# Redesigning a minibinder against a bacterial peptidyl-prolyl isomerase

Our target is a bacterial peptidyl-prolyl cis-trans isomerase.

Target sequence: MAITKETRILMHYTLKDGEGNLLETTYGGEPFFFLCGVGLFVPALEKELMNLFDGDRKIIVISSEEGYGHKDEKLILKIPRGQLPEGDIQIGYKLMRKSESGESEIYRVTGFLDDWVFLDANHPLAGKELHYEVEILHVEYTRAINLAYFNKQQTGKQKES

Starting binder: MSEKAKVLKKQLKSQIKRLENILKNYEENRNGESKEEAKAIFEWLVEKYLEVLAKLVKELEEEDPEEVEEILEEMEELIEKIKKYLNR

The two are predicted to dock like this:
Amino acid sequence: MAITKETRILMHYTLKDGEGNLLETTYGGEPFFFLCGVGLFVPALEKELMNLFDGDRKIIVISSEEGYGHKDEKLILKIPRGQLPEGDIQIGYKLMRKSESGESEIYRVTGFLDDWVFLDANHPLAGKELHYEVEILHVEYTRAINLAYFNKQQTGKQKES
Amino acid sequence: MSEKAKVLKKQLKSQIKRLENILKNYEENRNGESKEEAKAIFEWLVEKYLEVLAKLVKELEEEDPEEVEEILEEMEELIEKIKKYLNR
Repeated sequence: MAITKETRILMHYTLKDGEGNLLETTYGGEPFFFLCGVGLFVPALEKELMNLFDGDRKIIVISSEEGYGHKDEKLILKIPRGQLPEGDIQIGYKLMRKSESGESEIYRVTGFLDDWVFLDANHPLAGKELHYEVEILHVEYTRAINLAYFNKQQTGKQKES
Repeated sequence: MSEKAKVLKKQLKSQIKRLENILKNYEENRNGESKEEAKAIFEWLVEKYLEVLAKLVKELEEEDPEEVEEILEEMEELIEKIKKYLNR
């Protein structure tokens, strides 16, 4: 029986980046319910989930290309410290600057070297793999359920096979 | 309520729980050595998951608008908690 995009899935999962940092987990709480095809996960993950069945456990690695993309070096800047406000500027400090294209971007301080400060406006998950550990608890075929309901509502007199 | 609306509500409640899980995970791990990177990732995930939630609310509104009010009530406390973290 083929799994389709209208399949309902109940699962536990843990999401880590490629460095092992925990980003999200359903463990310790209720499993996650979703209907495939509505965009709750990146398309590459949903594709892998459509191949799984009740009781399956799998580690699914989503490349940065299929996840949130690669880092854009044009969004990484090096500026003199004197361009920053006085006081203690720490890693994670946010400021708005115009990019080379003229658009305003929010940059985050990522480091210091001598009199220079490094800034990064990339998406924080850019360049990262996504490591999903999934446990499929239940899979239901919504198409079959909808067809049974539809036949019952249309008439009770027209017999299905 | 139609079967589609029932499924949409169940998806919405799961997505709300997903956001609660992200907040809990962040609160439990925010004091580590990489706390600024963890905060940036947390903020982005919250924003992304809120975008998905908004799409699902719109779909439910199109299918059965009377059911949207219950979902919005469930979101209220969560949204206020999220606002606290997104502006830090």

Every structure and outcome here is a computed prediction, not a laboratory measurement.

## N to Y at position 25, I to W at position 41

If you make these two mutations, predicted binding drops sharply. The binder's N25, on helix 1, only grazes the target, while its I41, on helix 2, nestles against target L23, P124 and L125. Tryptophan may be too big there, but the mutant cannot be placed reliably, and either change could be responsible. The starting binder remains the current lead.

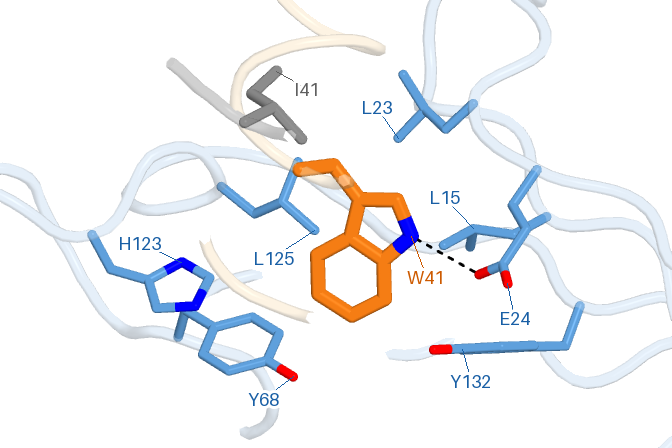
I to W at position 41 near target L23, H123 and L125, with the old side chain gray, the new one orange and target residues blue. Each close-up shows one of several predicted models, with close polar atoms joined by dashes; only those that persist from model to model count as bonds in the text.

## E to L at position 43

This design brings a predicted loss of affinity. On helix 2, E43 forms a salt bridge with target K94. Leucine rests against target G92 instead, the binder shifts, and helix 1 loses contacts with target R8 and F33. The negative charge seems to help hold the binder in register, so we keep it.

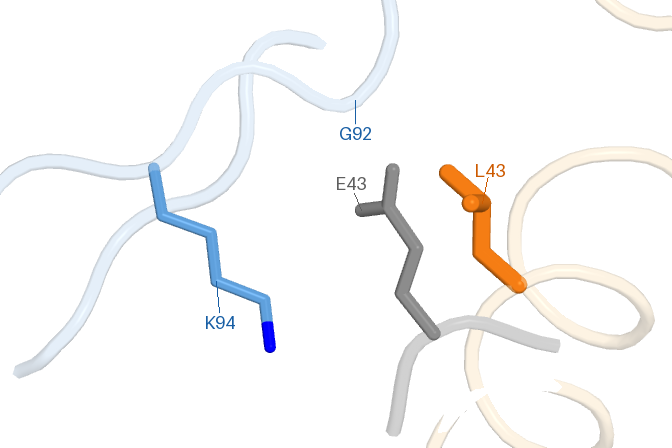
E to L at position 43, beside target G92 and K94.

## E to V at position 36, E to D at position 37, E to G at position 43

This variant is predicted to bind less avidly than the current lead. All three mutations sit on helix 2. V36 gives up the packing on target I91, the shorter D37 loses a salt bridge to target K128, and G43 loses the one to target K94. The binder shifts, and we cannot divide the blame. None is kept.

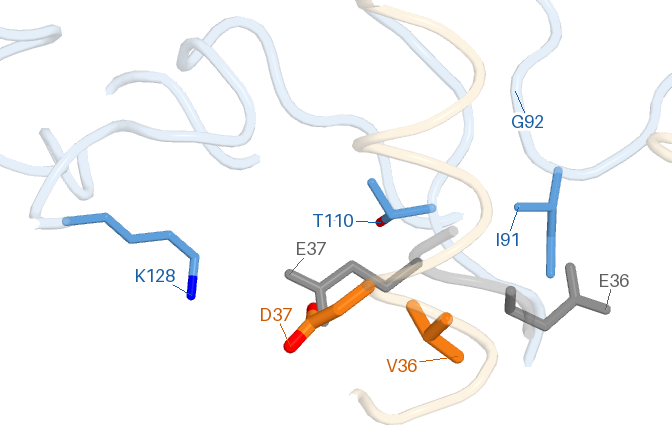
E to V at position 36 and E to D at position 37, with target I91, T110 and K128.

## R to K at position 18, I to V at position 41

With this pair, the binder is predicted to lose much of its affinity. R18, on helix 1, hydrogen bonds to target Y13 and the backbone of L40, pairs with E24, and lies against F32 and F41. Lysine keeps the charge but lacks arginine's flat, branched tip, while valine trims the hydrophobic contact at binder position 41. Either could matter, and no dependable pose emerges. We discard both.

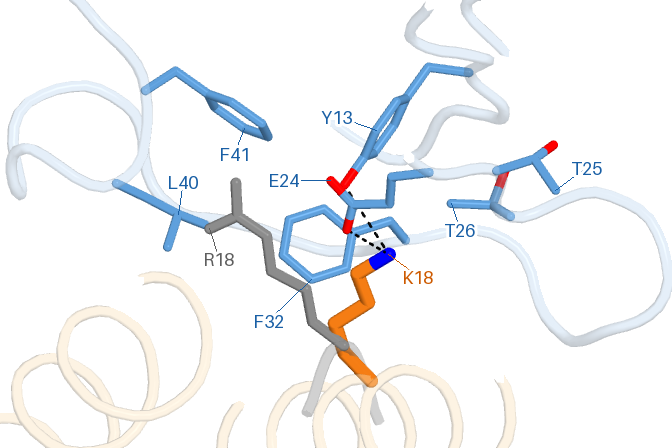
R to K at position 18, among target Y13, E24, F32 and F41.

## K to F at position 4

After this mutation, the binder is expected to hold on more tightly than the current lead does. Yet neither side chain, near the start of helix 1, makes a lasting target contact. Elsewhere, binder E43 gains a salt bridge to target R108, but the contacts don't reveal how the phenylalanine brings that about. This design becomes the current lead.

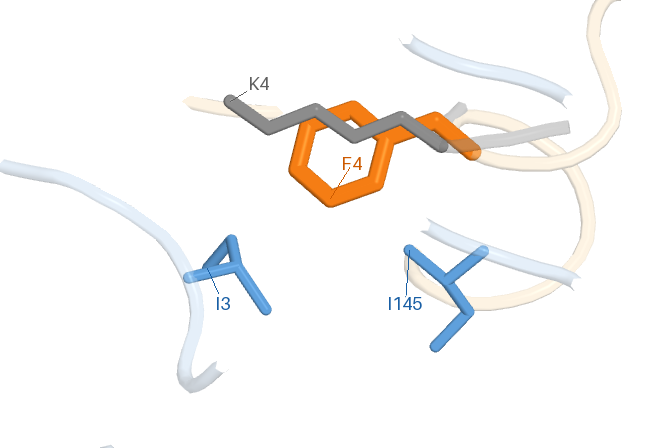
K to F at position 4, with target I3 and I145.

## R to Y at position 18

The tyrosine variant is expected to bind far less strongly. Binder Y18 still hydrogen bonds to target Y13 and E24 and touches F32, but the salt bridge and the contact with target F41 are gone. The binder moves, and its I22 and Y49 stop packing on target E24. Hydrogen bonds and a ring apparently cannot replace arginine's combination of charge and shape. R18 stays.

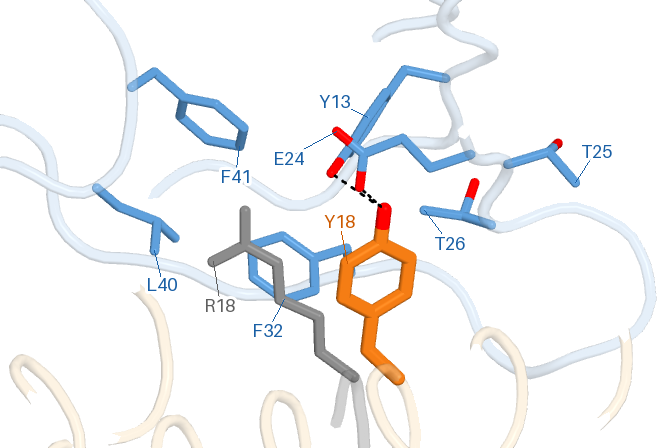
R to Y at position 18, among target Y13, E24, T26 and F32.

## Q to P at position 15, Y to F at position 26

Make these two mutations on helix 1, and predicted binding goes down. Binder Q15 lies against target F32, which proline only brushes, and proline can also distort a helix. Binder Y26 hydrogen bonds to the backbone of target L23, and phenylalanine, lacking the hydroxyl, loses that contact. The pose changes, both explanations are plausible, and we keep neither mutation.

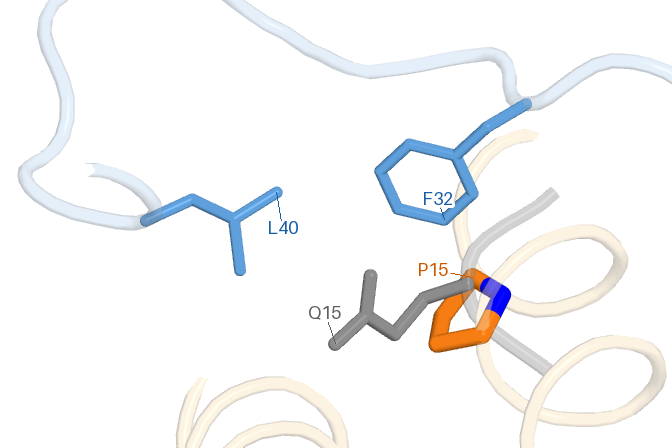
Q to P at position 15, beside target F32 and L40.

## K to E at position 10, R to E at position 18

These charge reversals on helix 1 give a large predicted loss of affinity, with no trustworthy pose. In the current lead, binder K10 lies against target F33 and binder R18 pairs with target E24. A glutamate at 18 would face another negative charge, so repulsion is a reasonable guess, though the mutations aren't separated. The current lead stands.

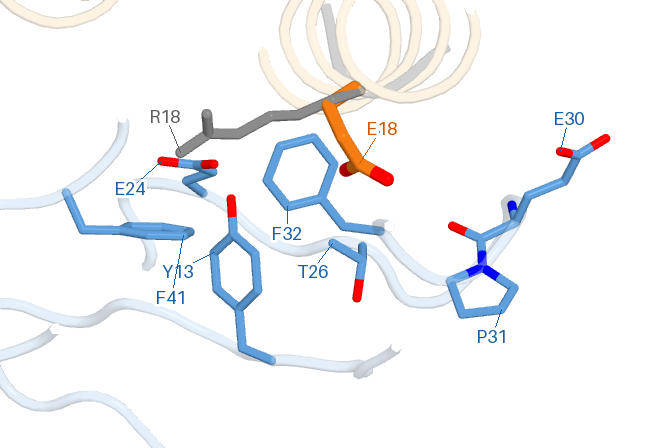
R to E at position 18, laid onto the earlier design's pose, near target Y13, E24 and F32.

## L to H at position 8, N to D at position 25

This variant is predicted to bind far less avidly than the current lead. Neither helix 1 position does much at the interface: the new H8 just skims target F150, and D25 loses a faint touch on target T25. But the binder shifts, and its R18 lets go of target Y13 and F41. That may account for the loss, although the local contacts don't explain the shift. We drop both.

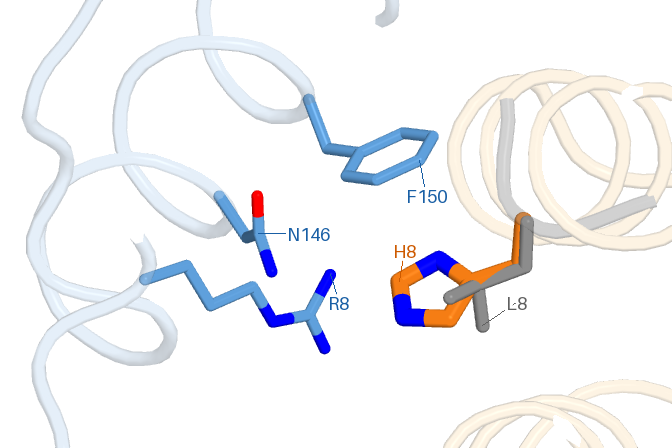
L to H at position 8, with the old binder laid onto the new pose, near target R8, N146 and F150.

## L to F at position 8, E to V at position 36

Here the binder is predicted to lose affinity. Binder F8 reaches target L35 and I145, where leucine had no stable contact, and binder V36 sits against target I91 as glutamate did. These contacts don't explain the decline, and they remind us that added hydrophobic packing need not improve a design. Neither mutation goes forward.

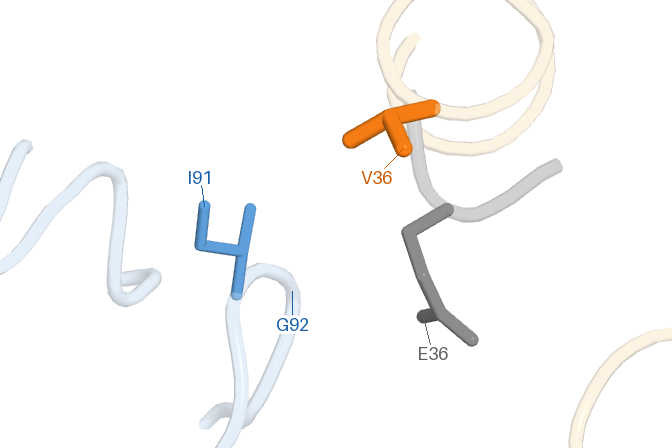
E to V at position 36, beside target I91 and G92.

## W to F at position 44, Y to P at position 49

After these helix 2 mutations, the modelled binder grips the target more tightly than the current lead does. F44 covers target H123 and P124 as tryptophan did, so a smaller ring seems sufficient. P49 gives up tyrosine's hydrogen bond and packing with target E24 and only grazes target L40, while binder Q15 gains contact with L40. A proline within a helix is a surprising thing to keep, and we can't credit either mutation alone. Both enter the current lead.

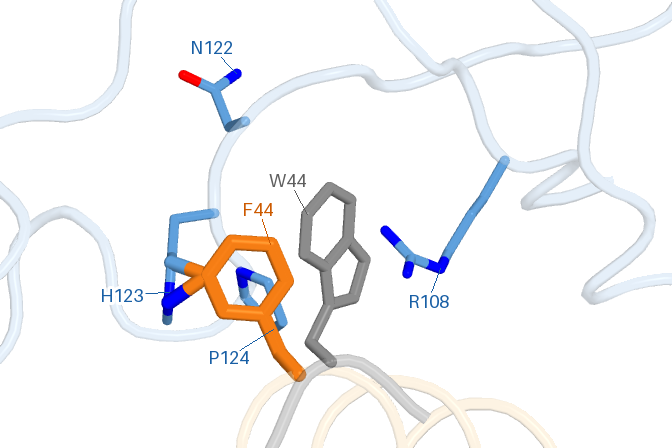
W to F at position 44, near target R108, H123 and P124.

## V to L at position 7, L to Y at position 45, V to F at position 52

This triple variant is expected to bind much less strongly. Binder V7, on helix 1, meets target R8, F33 and L35. On helix 2, L45 meets target L23, and V52 meets target L40. Each mutation enlarges a side chain already in contact, so crowding is plausible, but there is no reliable pose to check. We keep none.

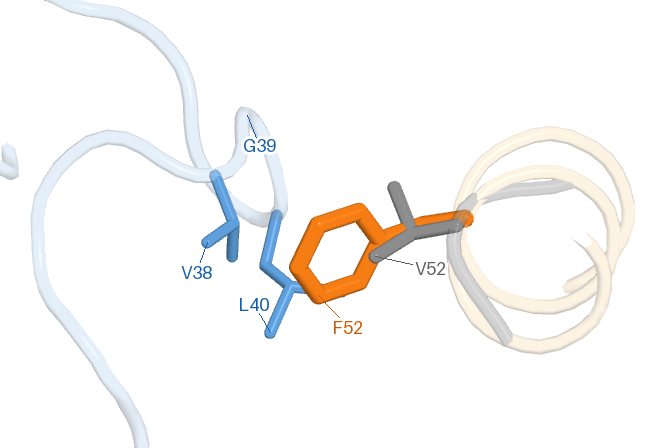
V to F at position 52, laid onto the earlier design's pose, near target V38, G39 and L40.

## S to Y at position 14, N to V at position 31, A to L at position 40

If you make these three mutations, computed binding falls steeply. Binder S14, on helix 1, tucks against target F32 and F33 and hydrogen bonds to the F33 backbone. Tyrosine touches more of the target but loses that bond, and the binder shifts. Binder V31, in a loop, barely reaches target L22 and L23, while binder L40 meets target R108 as alanine did. The current lead is unchanged.

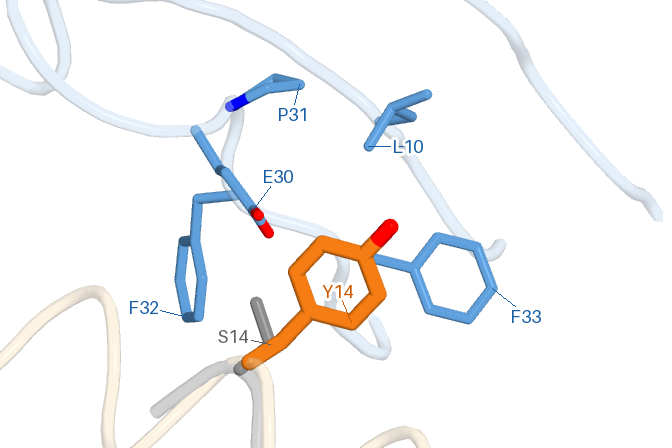
S to Y at position 14, among target L10, P31, F32 and F33.

## S to Y at position 14

On its own, this mutation gives a large predicted affinity loss, so it could account for the previous result. This time Y14 has no lasting target contact, and the displaced binder also loses its Q15 contact with target F32 and its F44 contact with target P124. Both designs suggest that a small hydroxyl suits this spot against the target's strand and a bulky ring does not. Serine stays.

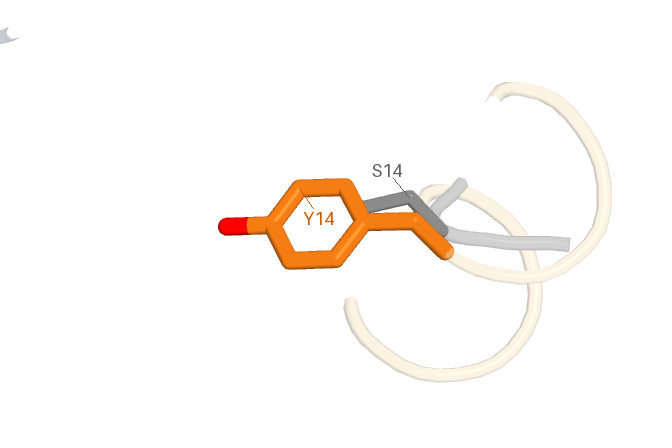
S to Y at position 14, with the old binder laid onto the new pose and no target residue close enough to draw.

## F to Y at position 4, R to V at position 18, E to A at position 43

This variant is predicted to bind much less avidly than the current lead, and it cannot be placed with confidence. Binder F4 only skims target A148. But valine cannot make R18's polar contacts with target Y13 and E24, and alanine cannot make E43's salt bridges with target K94 and R108. Those two losses are the likelier causes. All three mutations are dropped.

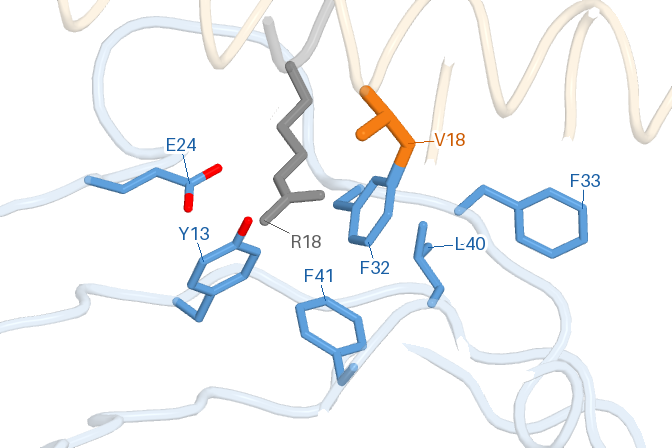
R to V at position 18, near target Y13, E24, F32 and F41.

## Q to H at position 15, N to Q at position 21, N to V at position 25

With these helix 1 mutations, the binder gains predicted affinity. H15 keeps the packing on target F32 and L40. The longer Q21 trades a backbone hydrogen bond with target T25 for one with Y27, and also lies against target T26. V25 stays at the fringe, and binder Q11 now hydrogen bonds to target R8 instead of the L35 backbone. Glutamine's reach may help, but no design isolates it. All three are carried forward.

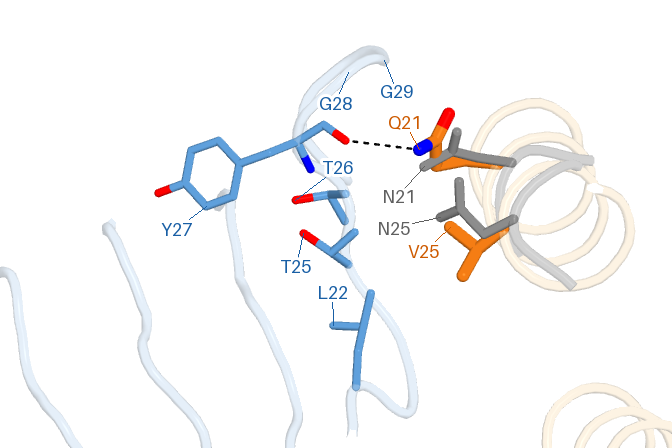
N to Q at position 21 and N to V at position 25, along target T25, T26 and Y27.

## What this target wants

That design is the best overall, predicted to bind far better than the starting binder, with a confidently modelled interface. It carries F4, H15, Q21, V25, F44 and P49.

Final binder: MSEFAKVLKKQLKSHIKRLEQILKVYEENRNGESKEEAKAIFEFLVEKPLEVLAKLVKELEEEDPEEVEEILEEMEELIEKIKKYLNR

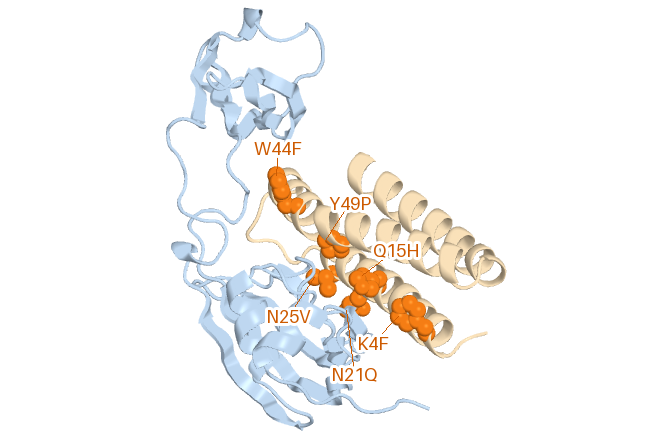
The final complex, with the target pale blue, the binder pale orange and the side chains that differ from the start as orange spheres.

On helix 1, the predictions favor arginine at binder position 18, engaging target Y13, E24, F32 and F41, and a small serine at 14, bonded to the backbone of target F33. Binder H15 covers target F32 and L40, while binder Q21 and Y26 supply hydrogen bonds to the target's backbone.

On helix 2, they favor glutamate at 43, facing target K94 and R108. They also support isoleucine at 41 and an aromatic ring at 44, against the target's H123 to L125 loop, and compact side chains at 49 and 52, against target L40. The evidence for those four positions comes only from combined mutations.

The predictions argue against replacing the binder's R18, removing the charge at 43 or putting a bulky ring at 14. They also counsel caution about enlarging side chains that already fit.